The surface covered by this binder consisted of a loop bearing glutamine, isoleucine, tryptophan and acidic side chains, and an adjoining helical patch where valines lay beside lysines. It belonged to the target, 6-carboxy-5,6,7,8-tetrahydropterin synthase from a Pseudobdellovibrionaceae bacterium. All structures and outcomes described here were predicted by models, and none was checked by experiment.

Target sequence: MKNQNHKIPPSSPNPPIPSVELKLDFFLESARFLKFLPSTHPCAQLHGHSFKVILAFRGSIQPQIGWLEDYVVLEKKLRPILKQLDHQVLNEIPGLENPTTELICVWLYDKIKRKIKSLHQVTIRETHNTECSYPI

Starting minibinder, 92 residues: NPIDPAAKDGLRRLVIRMLREKARRTGQTYTDAEFDGMFEYIFRNLVSLYEDDFPSEEVNETFFQFMSRVLGQPLTEEQRRELRRHIRRIFQ

Modelled complex:
Amino acid sequence: MKNQNHKIPPSSPNPPIPSVELKLDFFLESARFLKFLPSTHPCAQLHGHSFKVILAFRGSIQPQIGWLEDYVVLEKKLRPILKQLDHQVLNEIPGLENPTTELICVWLYDKIKRKIKSLHQVTIRETHNTECSYPI
Amino acid sequence: NPIDPAAKDGLRRLVIRMLREKARRTGQTYTDAEFDGMFEYIFRNLVSLYEDDFPSEEVNETFFQFMSRVLGQPLTEEQRRELRRHIRRIFQ
């Protein structure tokens, strides 16, 4: 997971407080099967899958400190949630018994948003040309 | 459990003292209201860490790293000890 603490230089006297979006991305390596597909479909069988996850956080910069979210605090709060999915069989996770990309996206948003209120959106990319984002 | 206001105020005084020292060291000037806003931001981060099921020593260490970044320098052993004492009063 590549994370940075984005420090904003002091702004001019009396500017509007900027609203920013901080994005973090990382990969999850998980296994899953999609039970509702015909048994002859390859995705109906247990298989490994790499997901690129993009978390978007939004809000106003804390003006005297100069950042939206501290990287160390974010990483600490995200790690236990991400560990539930990474290198795991997703079907074994309560609430992800049918772990479509769409449902994984909703699950991640729900779990992270409860702990980090600045979360705006979760995006999951399975391939270079497809992605799912929640919420819209 | 609601946070005891007297315990929070003790932490506030300690943290604002640290912020005033940083401001002096870096040539920055802030109003009392701005220092209080900085404390409230810092306190929200601390509370957020304690809302999870992390062991207290991990929460404290994460918070100390956060404070070091806010202050732009490592915490002294005395600062760590004082912070731990006030945090214990708040979260037991």
């Amino acid at each position: 997971m590549k994370n940075q603490n984005h420090k904003i230089p002091p702004s001019s006297p009396n500017p509007p407080i900027p609203s920013v979006e901080l994005k973090l991305d990382f990969f999850l390596e998980s296994a899953r099967f999609l039970k509702f597909l015909p048994s002859t479909h390859p995705c109906a069988q247990l298989h490994g899958h790499s997901f690129k996850v993009i978390l978007a956080f939004r809000g106003s910069i804390q003006p005297q400190i100069g950042w939206l979210e501290d990287y160390v605090v974010l990483e600490k709060k995200l790690r236990p949630i991400l560990k539930q999915l990474d290198h795991q069989v997703l079907n074994e996770i309560p609430g992800l018994e049918n772990p479509t990309t769409e449902l994984i996206c909703v699950w991640l948003y729900d779990k992270i948003k409860r702990k980090i209120k600045s979360l705006h959106q979760v995006t999951i990319r399975e391939t270079h040309n497809t992605e799912c984002s929640y919420p819209i | 459990n609601p946070i005891d206001p007297a315990a929070k105020d003790g932490l506030r005084r300690l943290v604002i003292r640290m912020l005033r020292e940083k401001a002096r060291r870096t040539g920055q000037t802030y109003t009392d209201a701005e220092f209080d806003g900085m404390f409230e931001y810092i306190f929200r981060n601390l509370v957020s860490l304690y809302e999870d099921d992390f062991p207290s020593e991990e929460v404290n260490e994460t918070f100390f790293q956060f404070m070091s970044r806010v202050l732009g320098q490592p915490l002294t052993e005395e600062q760590r000890r004082e912070l731990r004492r006030h945090i214990r009063r708040i979260f037991q």

The binder met the target through its second and third helices and nearby loops. Each mutant was made from the template, meaning the best design up to that point, and compared with it. Substituted positions always refer to the binder.

The first mutant changed L to E at position 49, in helix 2, where the leucine had rested against target V73 and K76. With glutamate in place, the target was predicted to be engaged less well than by the template. No reliable pose emerged, but placing a charge beside the valine probably cost more than the nearby lysine could repay.

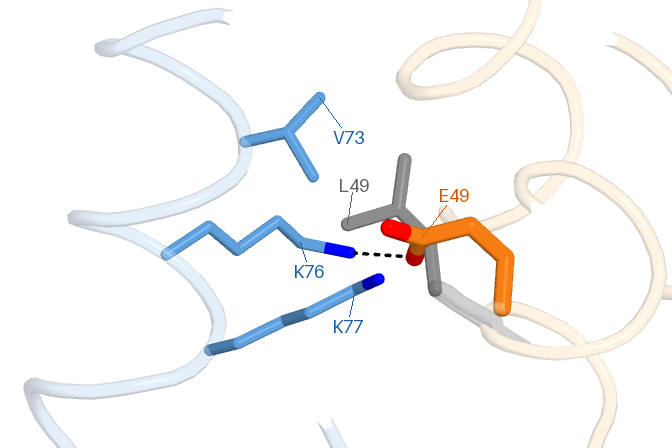
L to E at position 49 near target V73, K76 and K77, with the old side chain gray, the new one orange and target residues blue. These views use one predicted model apiece and draw its polar contacts as dashes; the text follows the consensus of the predictions, so the two can differ.

Next came R to K at position 69, in helix 3, whose arginine formed a salt bridge with target D70. Once lysine was in the sequence, computed affinity was far lower. The binder could not be placed with confidence. Positive charge alone seemed insufficient, perhaps because arginine's broad guanidinium group can grip a carboxylate in ways that lysine's single amine cannot.

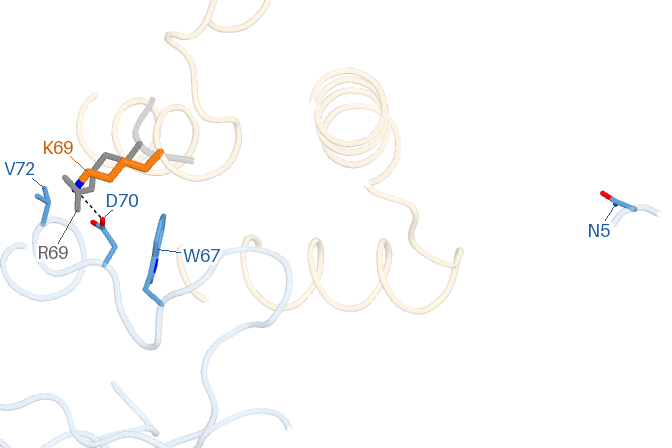
R to K at position 69, with target N5, W67, D70 and V72.

A double mutant combined N to G at position 45 with D to M at position 52. The asparagine, in helix 2, only grazed target V73, while the loop aspartate formed salt bridges with target K77 and K115. This variant was modelled as binding much more loosely, with no dependable pose. Glycine can destabilize a helix and methionine cannot pair with a lysine's charge, so either might have been responsible.

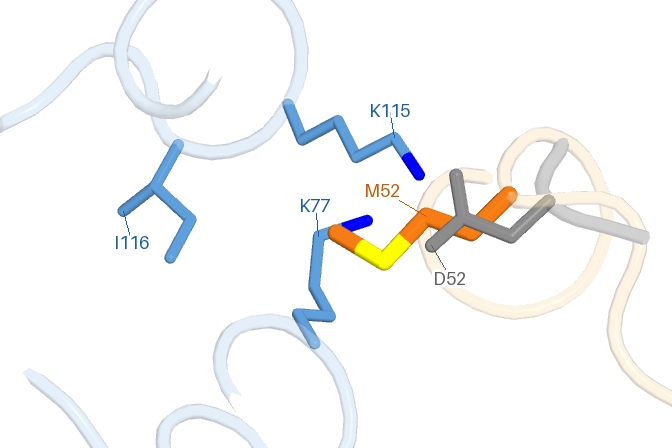
D to M at position 52, laid onto the template's pose, with target K77, K115 and I116.

L to E at position 49 was then paired with D to E at position 52, altering the leucine against target V73 and K76 and the aspartate bridging target K77 and K115. This binder was expected to bind far less avidly than the template. Its placement was uncertain. Since the loss exceeded that from the position 49 substitution alone, the longer acid at 52 may have fitted the lysines poorly.

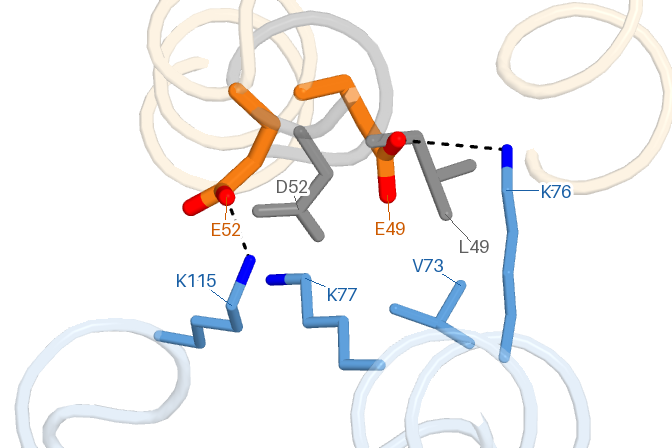
L to E at position 49 and D to E at position 52, with target V73, K76, K77 and K115.

E to I at position 34, in helix 2, came with V to I at position 70, in helix 3. The original residues lay against target Q64 and W67, respectively. With both isoleucines in place, predicted engagement was poorer than the template's. There was no trustworthy structure to explain the loss, and this mutant alone could not separate the two effects.

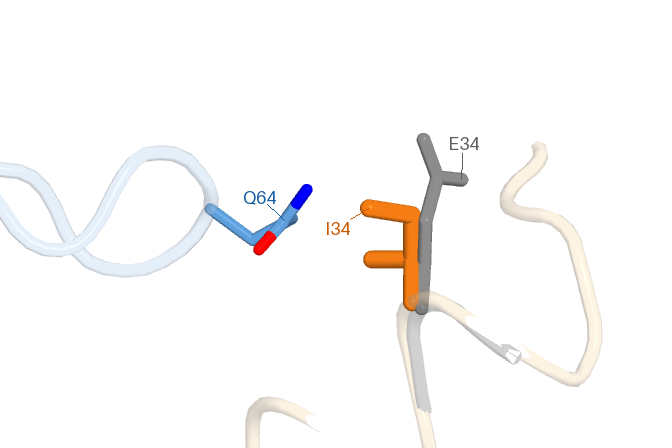
E to I at position 34, overlaid on the template's pose beside target Q64.

Another mutant joined N to I at position 45 to V to I at position 70, replacing the asparagine that skimmed target V73 and the valine on target W67. Once these were in the sequence, predicted affinity was higher, and the mutant became the template. Binder I45 packed against target V73, and binder I70 reached target I65 as well as W67. Elsewhere, binder F66 gained contact with target W67, while binder L49 lost target V73. Broader hydrophobic packing plausibly helped, though neither substitution had been isolated.

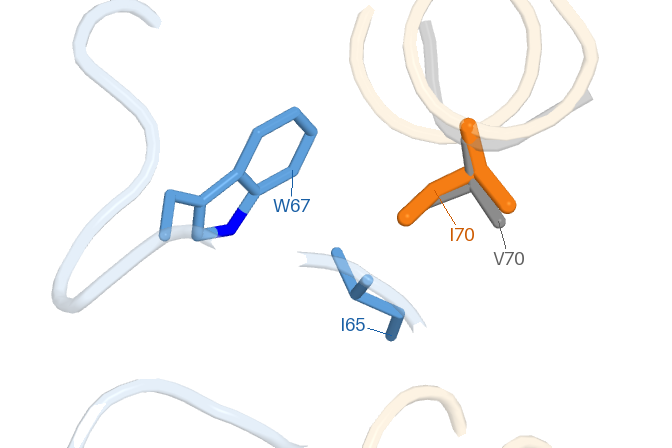
V to I at position 70, with target I65 and W67.

On this template, R to L at position 69 replaced the arginine that both leaned on target D70 and paired with its charge. The resulting binder was predicted to hold the target much more loosely. It had no well-defined pose, but leucine would presumably have left the aspartate without a charged partner.

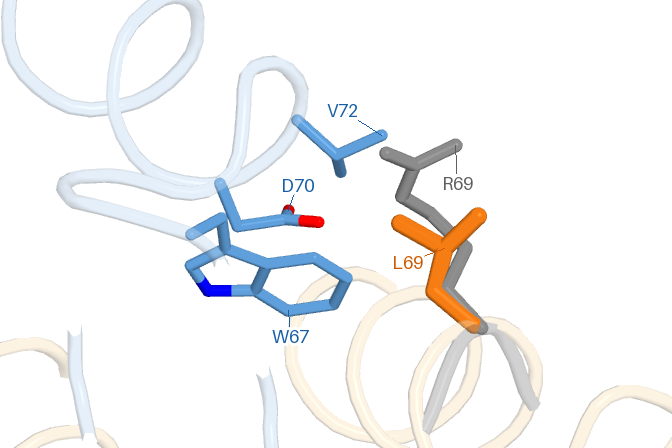
R to L at position 69, superimposed on the template's pose, with target W67, D70 and V72.

E to Q at position 58 and R to Y at position 69 changed two helix 3 residues, which formed salt bridges with target K76 and D70, respectively. The binder carrying both was expected to bind far less avidly than the template. No convincing arrangement was found. Glutamine and tyrosine can form hydrogen bonds, but as neutral residues they probably could not stand in for the charge pairs.

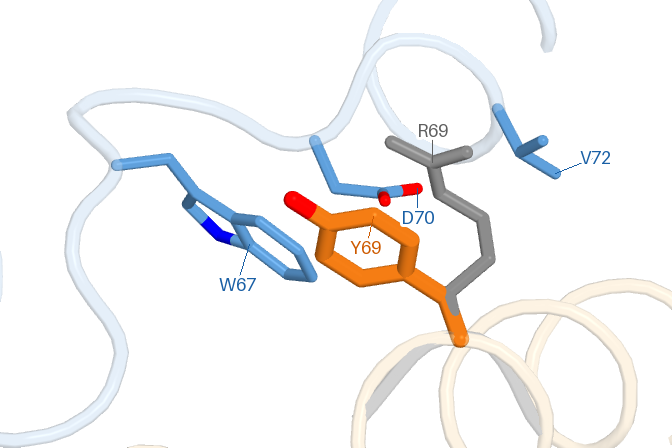
R to Y at position 69, set on the template's pose, with target W67, D70 and V72.

The same partners of target K76 and D70 were changed by E to N at position 58 and R to L at position 69. With these in place, modelled engagement was far worse than the template's, and the pose was unresolved. Leucine at 69 had already caused a large predicted loss by itself, so little could be learned about the asparagine.

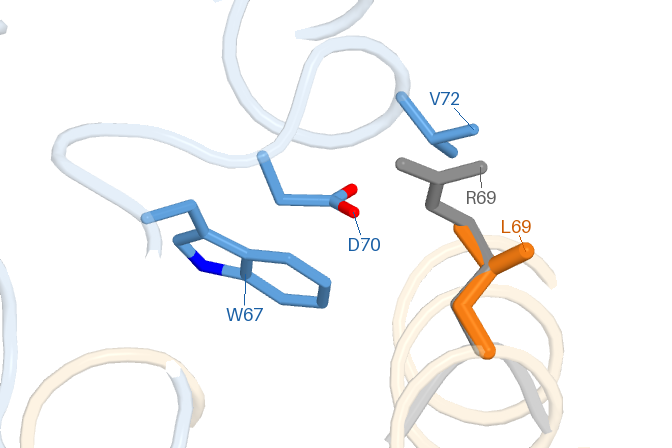
R to L at position 69 in the double mutant, laid onto the template's pose near target W67, D70 and V72.

Two loop residues followed, with Y to R at position 30 and F to L at position 54. The tyrosine had touched target Q64, and the phenylalanine had spanned target K76 and P80. Once both substitutions were present, computed affinity was lower. Binder R30 hydrogen-bonded to the backbone and side chain of target Q64, while binder L54 kept target K76 but no longer reached P80. The new hydrogen bonds apparently did not make up for lost aromatic packing at one or both sites.

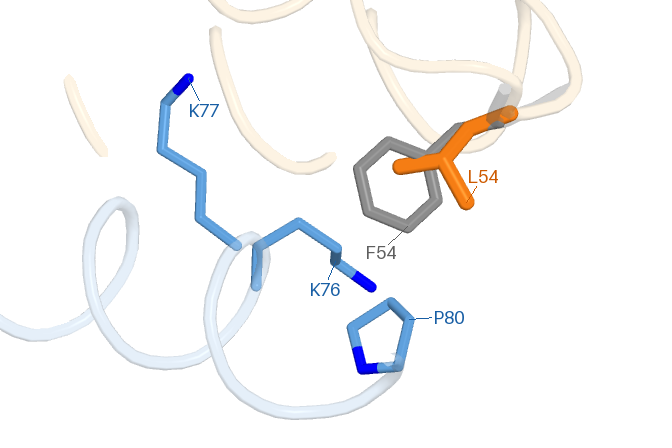
F to L at position 54, with target K76, K77 and P80.

E to R at position 34 reversed the charge of the helix 2 residue lying against target Q64. With this variant, the binder was predicted to attach much more loosely and could not be positioned reliably. A packing contact with a neutral glutamine did not readily explain so large an effect.

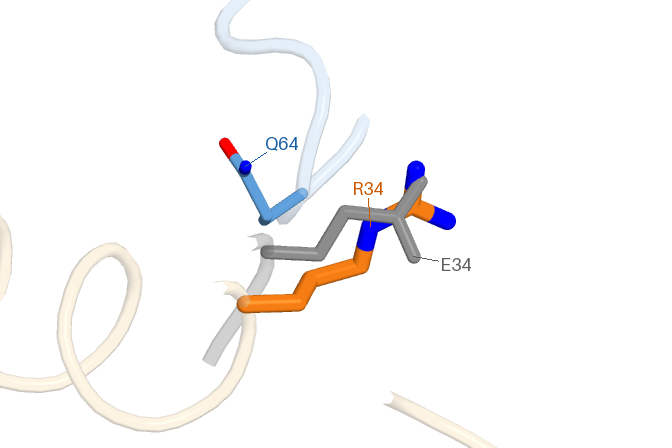
E to R at position 34, beside target Q64.

T to I at position 62 exchanged a small polar residue of helix 3, which sat against target K76, for a larger hydrophobic one. This binder was expected to bind far less avidly than the template. The isoleucine still touched target K76, but binder Q65 lost its contact with target V72. The added bulk may have disturbed how the helix lay on the target.

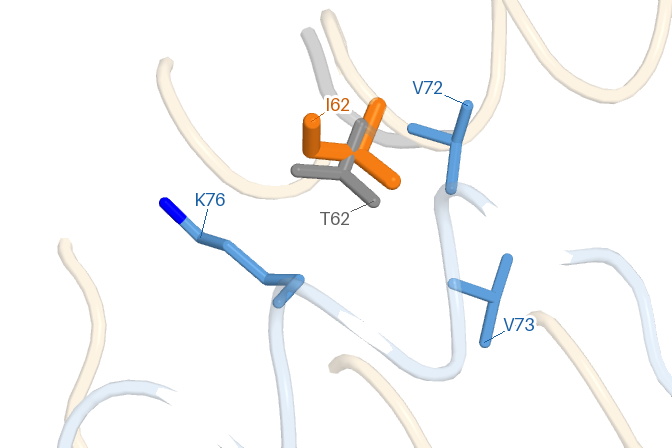
T to I at position 62, with target V72, V73 and K76.

A to D at position 7 accompanied Q to M at position 65. The alanine, in helix 1, had no consistent contact with the target, and the glutamine, in helix 3, rested on target V72. With both in place, the target was predicted to be engaged better, and this mutant became the template. Binder D7 made no lasting contact either, while binder M65 packed on target V72. Methionine's flexible, nonpolar chain probably suited the valine better than an amide did, although a contribution from the aspartate could not be excluded.

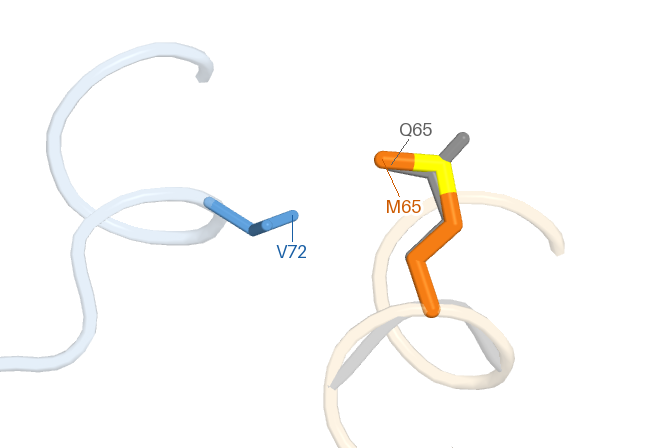
Q to M at position 65 beside target V72, with the previous binder laid onto the new pose.

M to Y at position 38, in helix 2, was combined with E to Q at position 58. The methionine had packed against target Q64, and the glutamate had paired with target K76. Once these entered the sequence, predicted affinity was far lower, and no credible pose remained. Crowding by the rigid ring, loss of the salt bridge, or both could have been the cause.

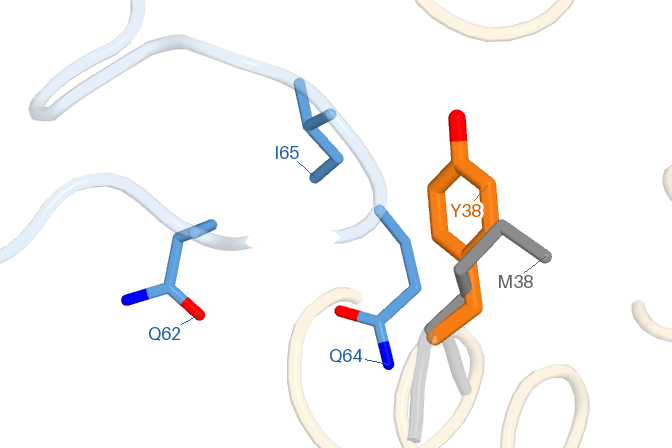
M to Y at position 38, with target Q62, Q64 and I65.

I to N at position 45 put the starting residue back where isoleucine had been packing on target V73. This variant was modelled as binding more tightly and was adopted as the template. The asparagine only brushed target E69 and V73, but binder L49 regained its contact with that valine. Binder Y41 traded its hydrogen bond to target W67 for packing against it and a hydrogen bond to the backbone of target L68. The asparagine thus seemed to let its neighbours settle better. This also suggested that isoleucine at 70 had driven the earlier paired gain, although the surrounding sequence had since changed.

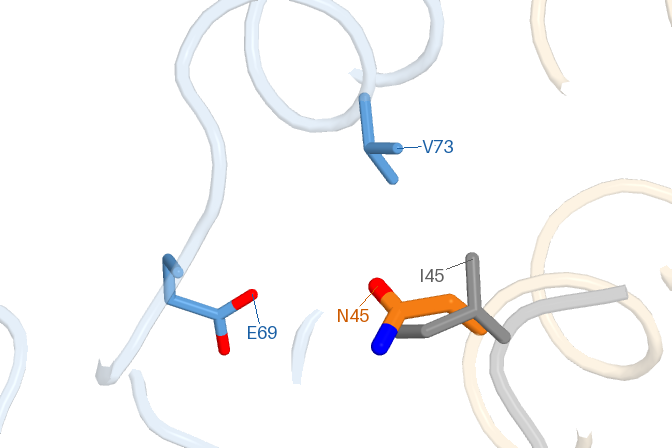
I to N at position 45, with target E69 and V73.

E to N at position 34 placed a shorter, neutral side chain where glutamate met target Q64. The binder with asparagine was expected to bind far less avidly than the template, and its pose was uncertain. Glutamate's charge, reach or compatibility with a helix might have mattered, but the contacts did not reveal which.

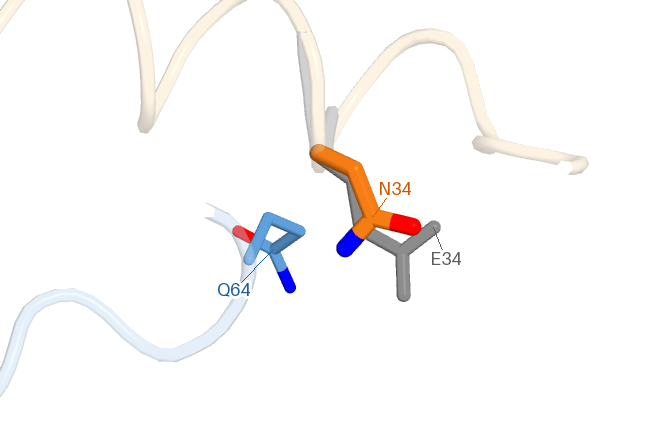
E to N at position 34, overlaid on the template's pose next to target Q64.

E to K at position 58 reversed the charge of the helix 3 partner of target K76. With lysine in place, predicted engagement was weaker than the template's. The new side chain scarcely reached target K76, binder F54 lost its packing on target K76 and P80, and binder R69 no longer packed against target D70. Repulsion between the lysines probably loosened the surrounding interface.

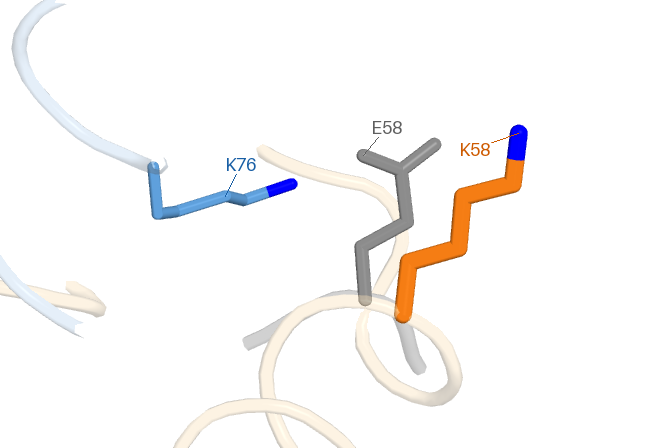
E to K at position 58, facing target K76.

The best design overall was the template obtained by restoring asparagine at position 45. It carried A to D at position 7, Q to M at position 65 and V to I at position 70. Its interface was modelled with confidence, and it was predicted to bind far better than the starting design.

Final sequence: NPIDPADKDGLRRLVIRMLREKARRTGQTYTDAEFDGMFEYIFRNLVSLYEDDFPSEEVNETFFMFMSRILGQPLTEEQRRELRRHIRRIFQ

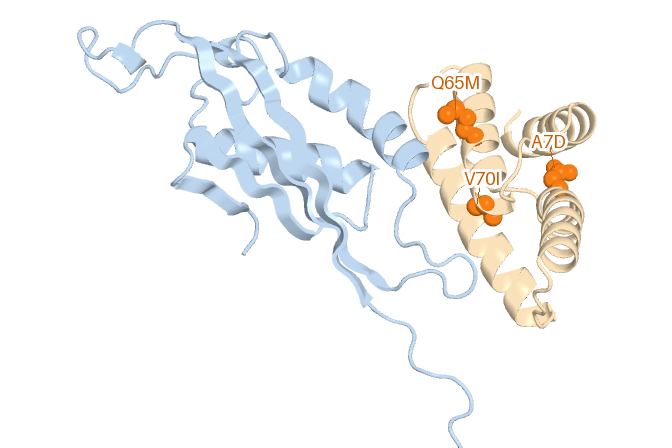
The whole final complex, with the target pale blue, the binder pale orange and side chains that differ from the start as orange spheres.

Taken together, the predictions favored a binder that combined hydrophobic packing with well-matched charge pairs. The charged anchors were arginine at 69 for target D70, glutamate at 58 for target K76 and aspartate at 52 for target K77, although position 52 was never changed alone. The preferred nonpolar residues were leucine at 49 against target V73 and K76 and, on the evidence of paired substitutions, methionine at 65 on target V72, isoleucine at 70 on target I65 and W67, and phenylalanine at 54 across target K76 and P80. Binder Y41 and F66, never varied, added aromatic packing on target W67, while binder Y30, E34 and M38 gathered around target Q64.

The predictions argued against replacing the charged anchors, even with residues of like charge, against putting an acid at 49, and against giving up glutamate at 34. They also favored small polar residues, asparagine at 45 and threonine at 62, over isoleucine, suggesting that this target rewarded added hydrophobic bulk only where it left neighbouring contacts intact.